# Single replacements in a helical minibinder against an archaeal Fe2OG dioxygenase domain

A loop tryptophan stands out at the site examined here, where it lies among leucines, phenylalanines and a proline, with acidic residues nearby. The target was an Fe2OG dioxygenase domain-containing protein from Archaea, and the binder was a helical miniprotein of 83 residues. All structures and changes in binding described here were predicted by a computational model, and none was observed experimentally.

Target sequence: MRKNNTISAVEQSPFPHVVVEDFLDDDTLDLVIDALAGLEYSFSESDLFSYWASVKLTDIDHPALNVLREDLGDRSWRKEVTQAFQVSKLSRIDMAAYVYGQGDFLLPHDDQVEDRIIAYSLHLTPDLEELDGGSLDLFEGRKDGTSKLVKSIIPKFNSLNMFEVSETSWHQVSEILTDIQRLTLTGWYHV

Starting binder sequence: MSVDEAHLPRMLRHLMRSFEERFGPGAIPYASLSPAERKENRKILESIKIFLEWQIERFAGGDPEALLDEARALFEKVLEKLR

Predicted structure:
Amino acid sequence: MRKNNTISAVEQSPFPHVVVEDFLDDDTLDLVIDALAGLEYSFSESDLFSYWASVKLTDIDHPALNVLREDLGDRSWRKEVTQAFQVSKLSRIDMAAYVYGQGDFLLPHDDQVEDRIIAYSLHLTPDLEELDGGSLDLFEGRKDGTSKLVKSIIPKFNSLNMFEVSETSWHQVSEILTDIQRLTLTGWYHV
Amino acid sequence: MSVDEAHLPRMLRHLMRSFEERFGPGAIPYASLSPAERKENRKILESIKIFLEWQIERFAGGDPEALLDEARALFEKVLEKLR
Repeated sequence: MRKNNTISAVEQSPFPHVVVEDFLDDDTLDLVIDALAGLEYSFSESDLFSYWASVKLTDIDHPALNVLREDLGDRSWRKEVTQAFQVSKLSRIDMAAYVYGQGDFLLPHDDQVEDRIIAYSLHLTPDLEELDGGSLDLFEGRKDGTSKLVKSIIPKFNSLNMFEVSETSWHQVSEILTDIQRLTLTGWYHV
Repeated sequence: MSVDEAHLPRMLRHLMRSFEERFGPGAIPYASLSPAERKENRKILESIKIFLEWQIERFAGGDPEALLDEARALFEKVLEKLR
């Protein structure tokens, strides 16, 4: 069950984004973490990233995942997201779990794949701090064609980070520097 | 953001390795790439550009200068190949 059912004002700079703190109630949070701990994760590496990922969880019938899918994507929440971001009606979500261990990262990218509209990431690692790395870094395009890091969001436990996907939504996940494991449930909203 | 020098090289070295594979001497010539491969390469180049601009600005006048000089030289080699 969602503990927080509202989205505060969406920050517009460098591109539309918001952090929703205390997203899940404690009972749901515990069930989700237990379910994600039981998954198999595969190492995935490409030109732009190094991390561990689960299979897609969107359609898997599991009690904790079914509750989470409703909390992230029921009609009431989808309406809150569309109103907060001022975007088209959202009807479909996808989900997967991701783990960044020491030395893992996601280099700058804009998420423009298929018809993604809103990106979300639910952060599930207790006690991740600045010195651990793993921040969500947001870039701003400048008039001279350069880009600048203008905001770093340090993941908070049980927070949902969201941003609008566009040609300007360049961001990264900074390298994990310690033996902490950065665990998220991440996906996208689609029309 | 504070980045340990030992861990900074991992992101940068991964990026440099990918760069060499895509644009180095043994890479498939750009003219032989499909439209999809060219689009992917442009996204990779934009990622590299953004990352290097961030690192250069962050460490302007400081350490690690040698690693940033390596990255700059690698980027310039690719620009020469694309001319």

In the starting complex, binder helix 1 lay against target F105, L107 and E175 and reached D47. Helix 2 ran from target D47 and L48, across P108 and W170, to strand residues including F139 and L149. Each mutant carried a single replacement and was compared with the reference, meaning the best design up to that point.

(1) I48→F, in helix 2, raised predicted affinity over that of the starting design. The isoleucine had made no consistent contact with the target, whereas the phenylalanine rested against target L48 and L107. Binder L15 lost its contact with L107 in this model. The larger ring probably reached across to hydrophobic surface that the shorter side chain had left uncovered. This mutant became the reference.

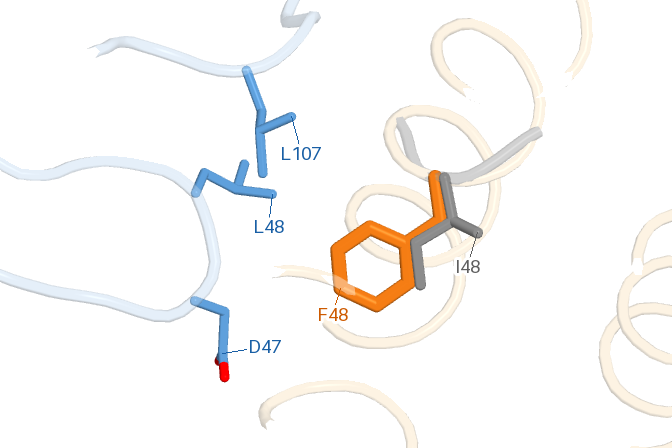
I48→F near target D47, L48 and L107, with the old side chain in gray, the new one in orange and target residues in blue. Here and below, any dashes link polar atoms that lie close in one sampled model; the text follows the consensus of the predictions, so the two can differ.

(2) With M11→K, in helix 1, the design was less likely to bind, by the model. Methionine had lain against target F105, L107, S174 and E175, with a backbone hydrogen bond to E175. Lysine kept only the packing with F105 and E175. Binder S47 also lost its packing against target P108, as did binder W54 against F139. A charged group seems poorly suited to this largely nonpolar patch, and methionine was retained.

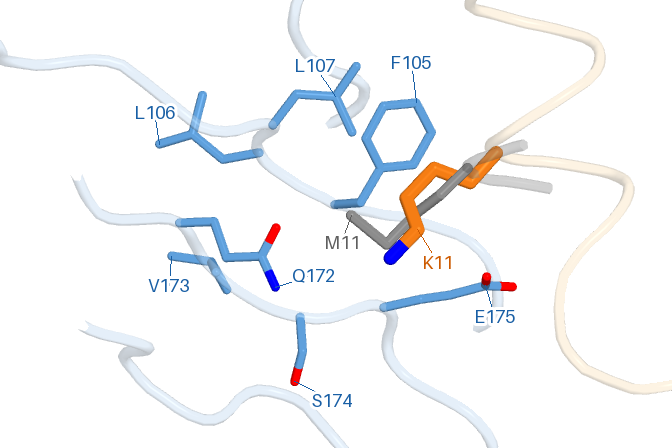
M11→K and the surrounding target residues, including F105, L107, S174 and E175.

(3) Predicted affinity rose with F75→R, in helix 3. The phenylalanine had no steady partner on the target, and the arginine only grazed target T146. Elsewhere, binder E57 gained a salt bridge to target R142, while binder S47 stopped packing against P108. The arginine's own contact hardly explains the gain, which may have been indirect. R75 was carried forward alongside F48.

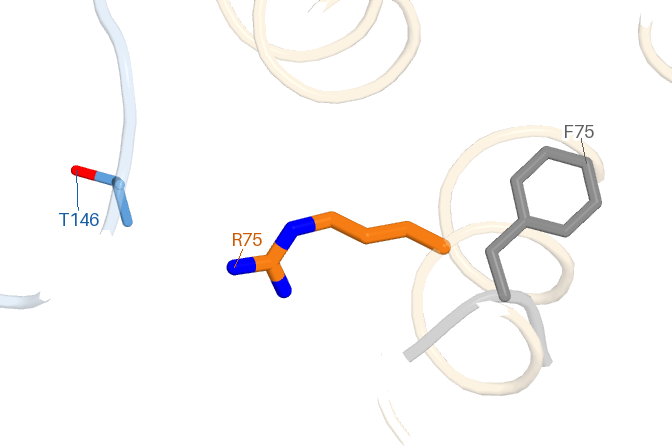
F75→R near target T146, with the previous binder superimposed on the new pose.

(4) P64→L, in the loop between helices 2 and 3, made binding more likely in the model. Neither residue held any lasting contact with the target, but helix 1 changed its interactions. Binder H7 gained packing and a hydrogen bond with target E175, and binder R10 formed a salt bridge to the same glutamate while leaving G103. Binder M11 lost its backbone hydrogen bond to E175, and H14 its contact with target E45. Removing the rigid proline may have let the helices settle differently. The reference now carried F48, R75 and L64.

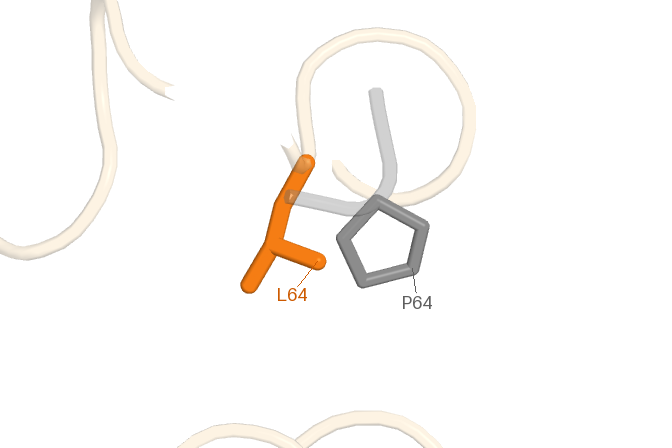
P64→L, with no target residue close enough to be drawn.

(5) S32→E, in the loop between helices 1 and 2, left predicted affinity about the same. Neither serine nor glutamate engaged the target, so the added negative charge presumably faced solvent, with nothing across the interface to attract or repel. The replacement was not kept.

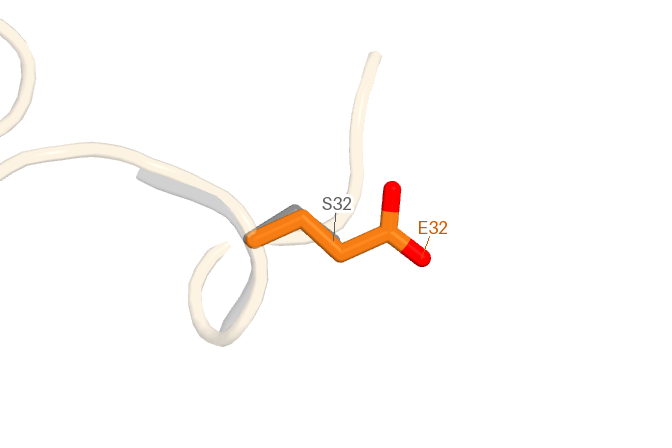
S32→E, with no target residue within drawing range.

(6) Predicted affinity fell sharply with S47→I, in helix 2. Serine had sat against target L48 and hydrogen-bonded to the backbone of P108. Isoleucine lost both interactions and instead pressed against L107, P108 and W170. Binder I44 also parted from target D47, and binder F48 from L107. New contacts made by binder H14, K43 and E57 did not compensate. The branched side chain probably crowded a close-fitting spot while leaving a target backbone group without its polar partner. Serine stayed.

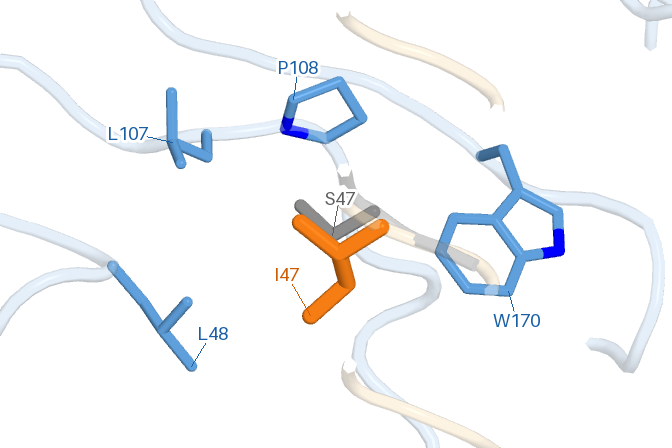
S47→I among target L48, L107, P108 and W170.

(7) The F48→R mutant was less likely to bind than the reference, according to the model. In place of the ring's contacts with target L48 and L107, arginine lay along D47 and hydrogen-bonded to its backbone, without forming a salt bridge. Binder S18 lost its hydrogen bond to D47, and binder S47 its packing with target L48. Together with mutant 1, this suggested that the value of position 48 lay in covering the leucines. Phenylalanine was retained.

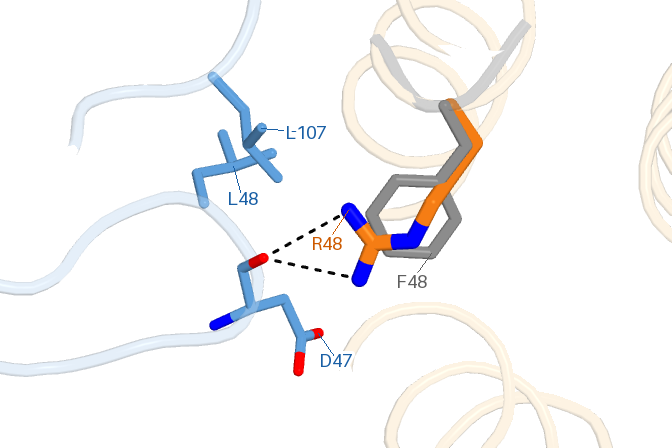
F48→R beside target D47, L48 and L107.

(8) K43→I, in helix 2, made no appreciable difference to predicted affinity. Lysine had formed a salt bridge with target D110 and a hydrogen bond to the backbone of Q112, whereas isoleucine merely brushed L48 and W170. Those polar links may have contributed little overall, since charged groups give up favorable interactions with water when they pair. The reference kept its lysine.

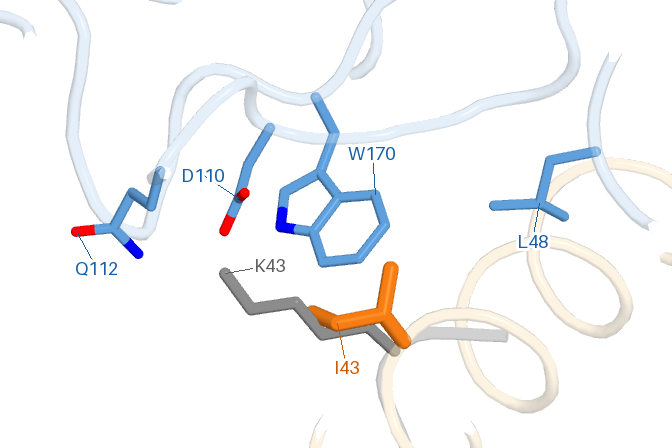
K43→I with target L48, D110, Q112 and W170.

(9) After W54→M, in helix 2, the modelled likelihood of binding was essentially unchanged. Tryptophan had covered target F139, L149 and Q172. Methionine no longer reached the glutamine but still met both hydrophobic residues, suggesting that a flexible nonpolar chain could supply the useful part of this packing. With no gain, it was not carried forward.

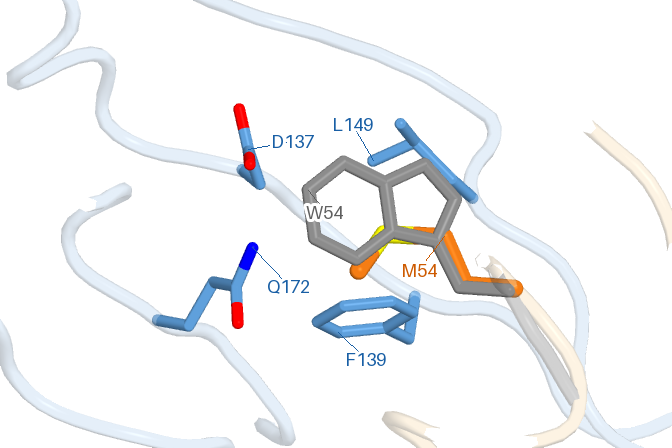
W54→M facing target D137, F139, L149 and Q172.

(10) R10→P, in helix 1, lowered predicted affinity. The arginine's salt bridge with target E175 gave way to simple packing, and binder H7 lost both its hydrogen bond and its packing with that glutamate. Binder H14 picked up contacts with target E45 and the backbone of S46. Proline has neither a positive charge nor the amide hydrogen that a helix normally uses, so lost pairing and local distortion could both have contributed. Arginine remained in the reference.

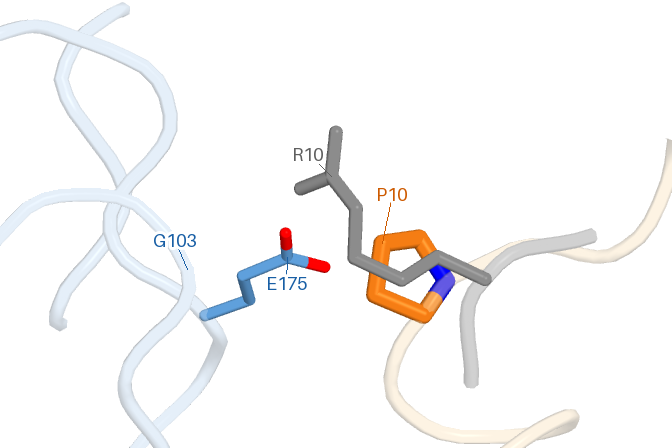
R10→P near target G103 and E175.

(11) Predicted affinity held roughly steady with H7→Q, in helix 1. Like histidine, glutamine lay against target E175 and L177, although its hydrogen bond went to the backbone of E175. A polar side chain of similar reach apparently served about equally well, and the reference was left as it was.

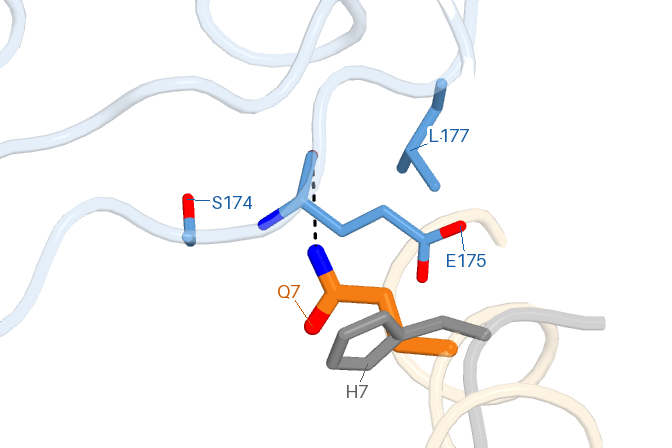
H7→Q alongside target S174, E175 and L177.

(12) By the model, S47→Q made the design less likely to bind. Glutamine preserved the hydrogen bond to the backbone of target P108 and packed against P108, H109 and W170, but it gave up the serine's contact with L48. Binder M11, H14 and I44 lost their packing with target L107, F105 and D47, respectively, although H14 now touched D47 and binder E57 paired with target K148. Both larger residues tried here thus disturbed other contacts, which pointed to limited room. The surviving hydrogen bond may explain why glutamine cost less than isoleucine. Serine was again retained.

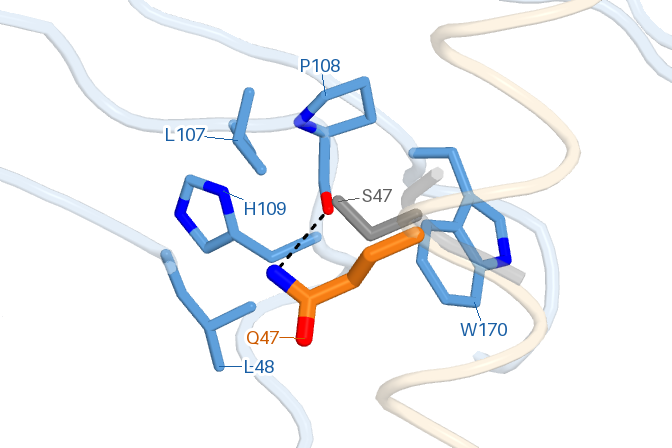
S47→Q among target L48, L107, P108, H109 and W170.

(13) The H7→T mutant was about as likely to bind as the reference, in the model. Threonine still hydrogen-bonded to target E175 but lacked the histidine's packing against E175 and L177. Taken with mutant 11, this implied that the packing was dispensable, at least while a hydrogen bond to E175 remained. Histidine was kept.

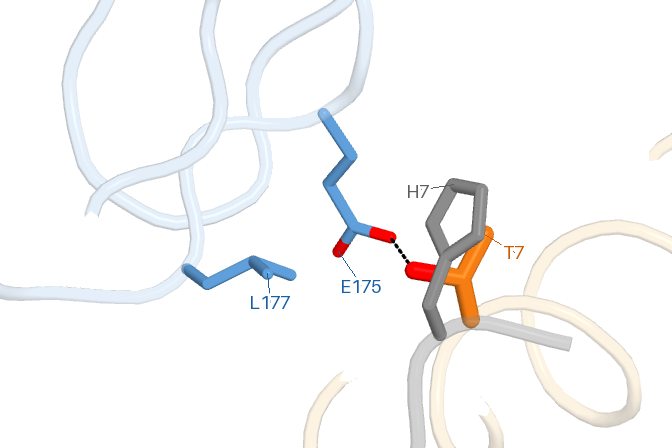
H7→T next to target E175 and L177.

(14) R10→K had little effect on predicted affinity. Lysine maintained the salt bridge to target E175 and added a hydrogen bond to the backbone of G103, while binder M11 lost contact with target L107. Unlike proline, lysine shares the arginine's positive charge and its compatibility with a helix, which probably accounted for the tolerance. The reference did not change.

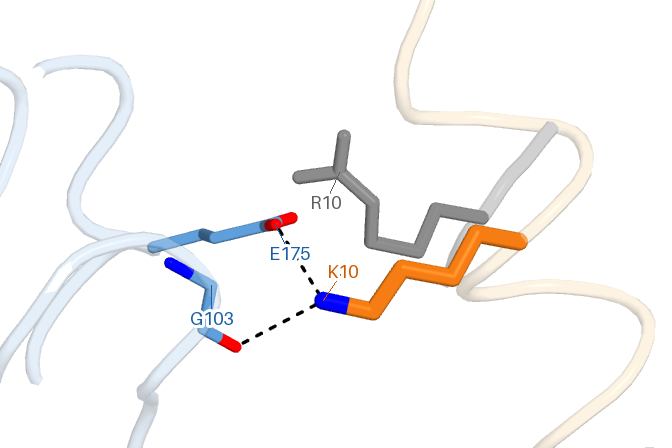
R10→K with target G103 and E175.

(15) Predicted affinity stayed about level with L15→I, in helix 1. In the current reference the leucine was again touching target L107, and isoleucine did the same. The two side chains match in size and are similarly hydrophobic, and this contact seemed indifferent to where they branch. Leucine stayed in place.

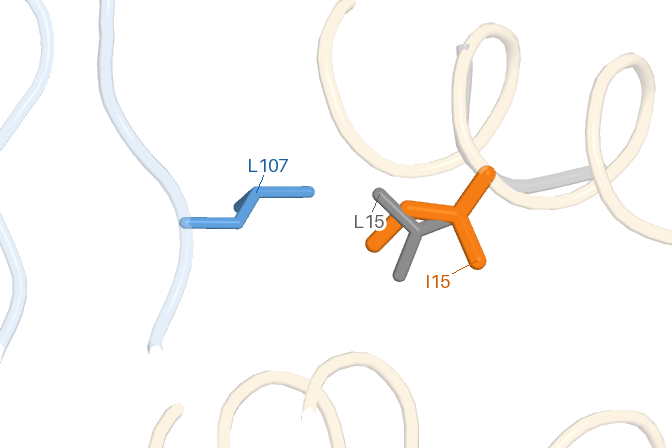
L15→I beside target L107.

(16) W54→Y left the design about equally likely to bind, by the model. As with methionine, tyrosine held on to target F139 and L149 and dropped the tryptophan's contact with Q172. The position therefore appeared to accept several sizeable side chains with nonpolar surface, aromatic or not. Tryptophan was retained.

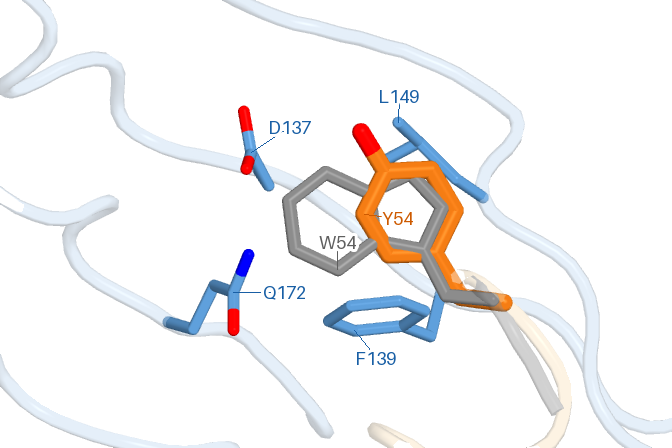
W54→Y opposite target D137, F139, L149 and Q172.

(17) The charge reversal E57→R, in helix 2, produced no clear change in predicted affinity. Glutamate had formed a salt bridge with target R142. Arginine instead hydrogen-bonded to target T146 and the backbone of S147 and lay along K148, while binder H14 gained a contact with target D47. One set of polar interactions probably offset the loss of the other. The replacement was not adopted.

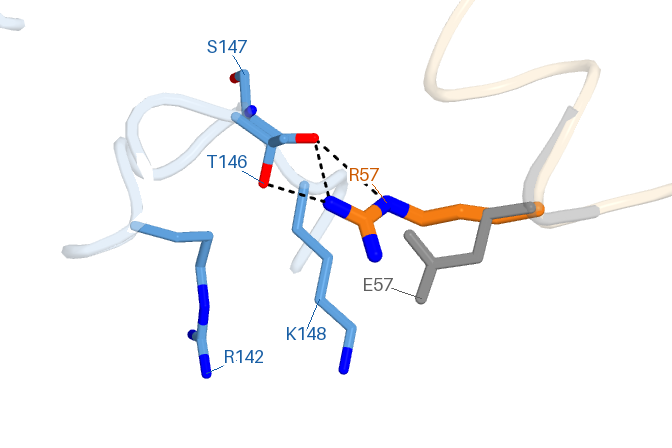
E57→R near target R142, T146, S147 and K148.

The best design overall was mutant 4, which combined I48→F, F75→R and P64→L. Its predicted affinity was far higher than that of the starting design, and its interface was modelled with confidence.

Final binder sequence: MSVDEAHLPRMLRHLMRSFEERFGPGAIPYASLSPAERKENRKILESFKIFLEWQIERFAGGDLEALLDEARALREKVLEKLR

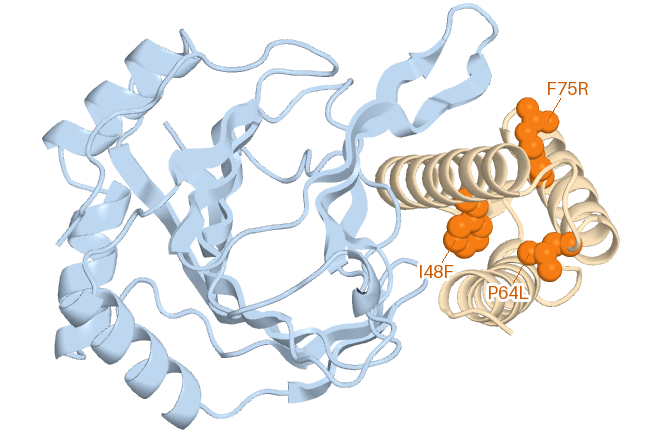
The whole final complex, with the target in pale blue, the binder in pale orange and the side chains that differ from the start as orange spheres.

Overall, the predictions favored a binder that covered the target's hydrophobic loop residues while fitting closely against the backbone of P108. Binder position 47 did best with a small hydrogen-bonding serine, and position 48 with an aromatic ring spanning target L48 and L107. At position 11, over target F105 and L107, methionine was preferred to lysine. Position 15 accepted either leucine or isoleucine, and position 54 accepted tryptophan, methionine or tyrosine against target F139 and L149. Binder I50 and F51 completed the nonpolar face around target P108, and binder S18 and R22 bonded to target D47, although none of these was varied.

Near target E175, the predictions favored a positively charged, helix-compatible residue at binder position 10 and allowed several hydrogen-bonding residues at position 7. The salt bridges at positions 43 and 57 could be given up at little predicted cost. L64 and R75 helped despite little or no direct contact, for reasons the structures did not settle. The changes to avoid, by the model, were added bulk at position 47, especially without a hydrogen-bonding group, positive charge at the hydrophobic positions 11 and 48, and proline at position 10 in helix 1.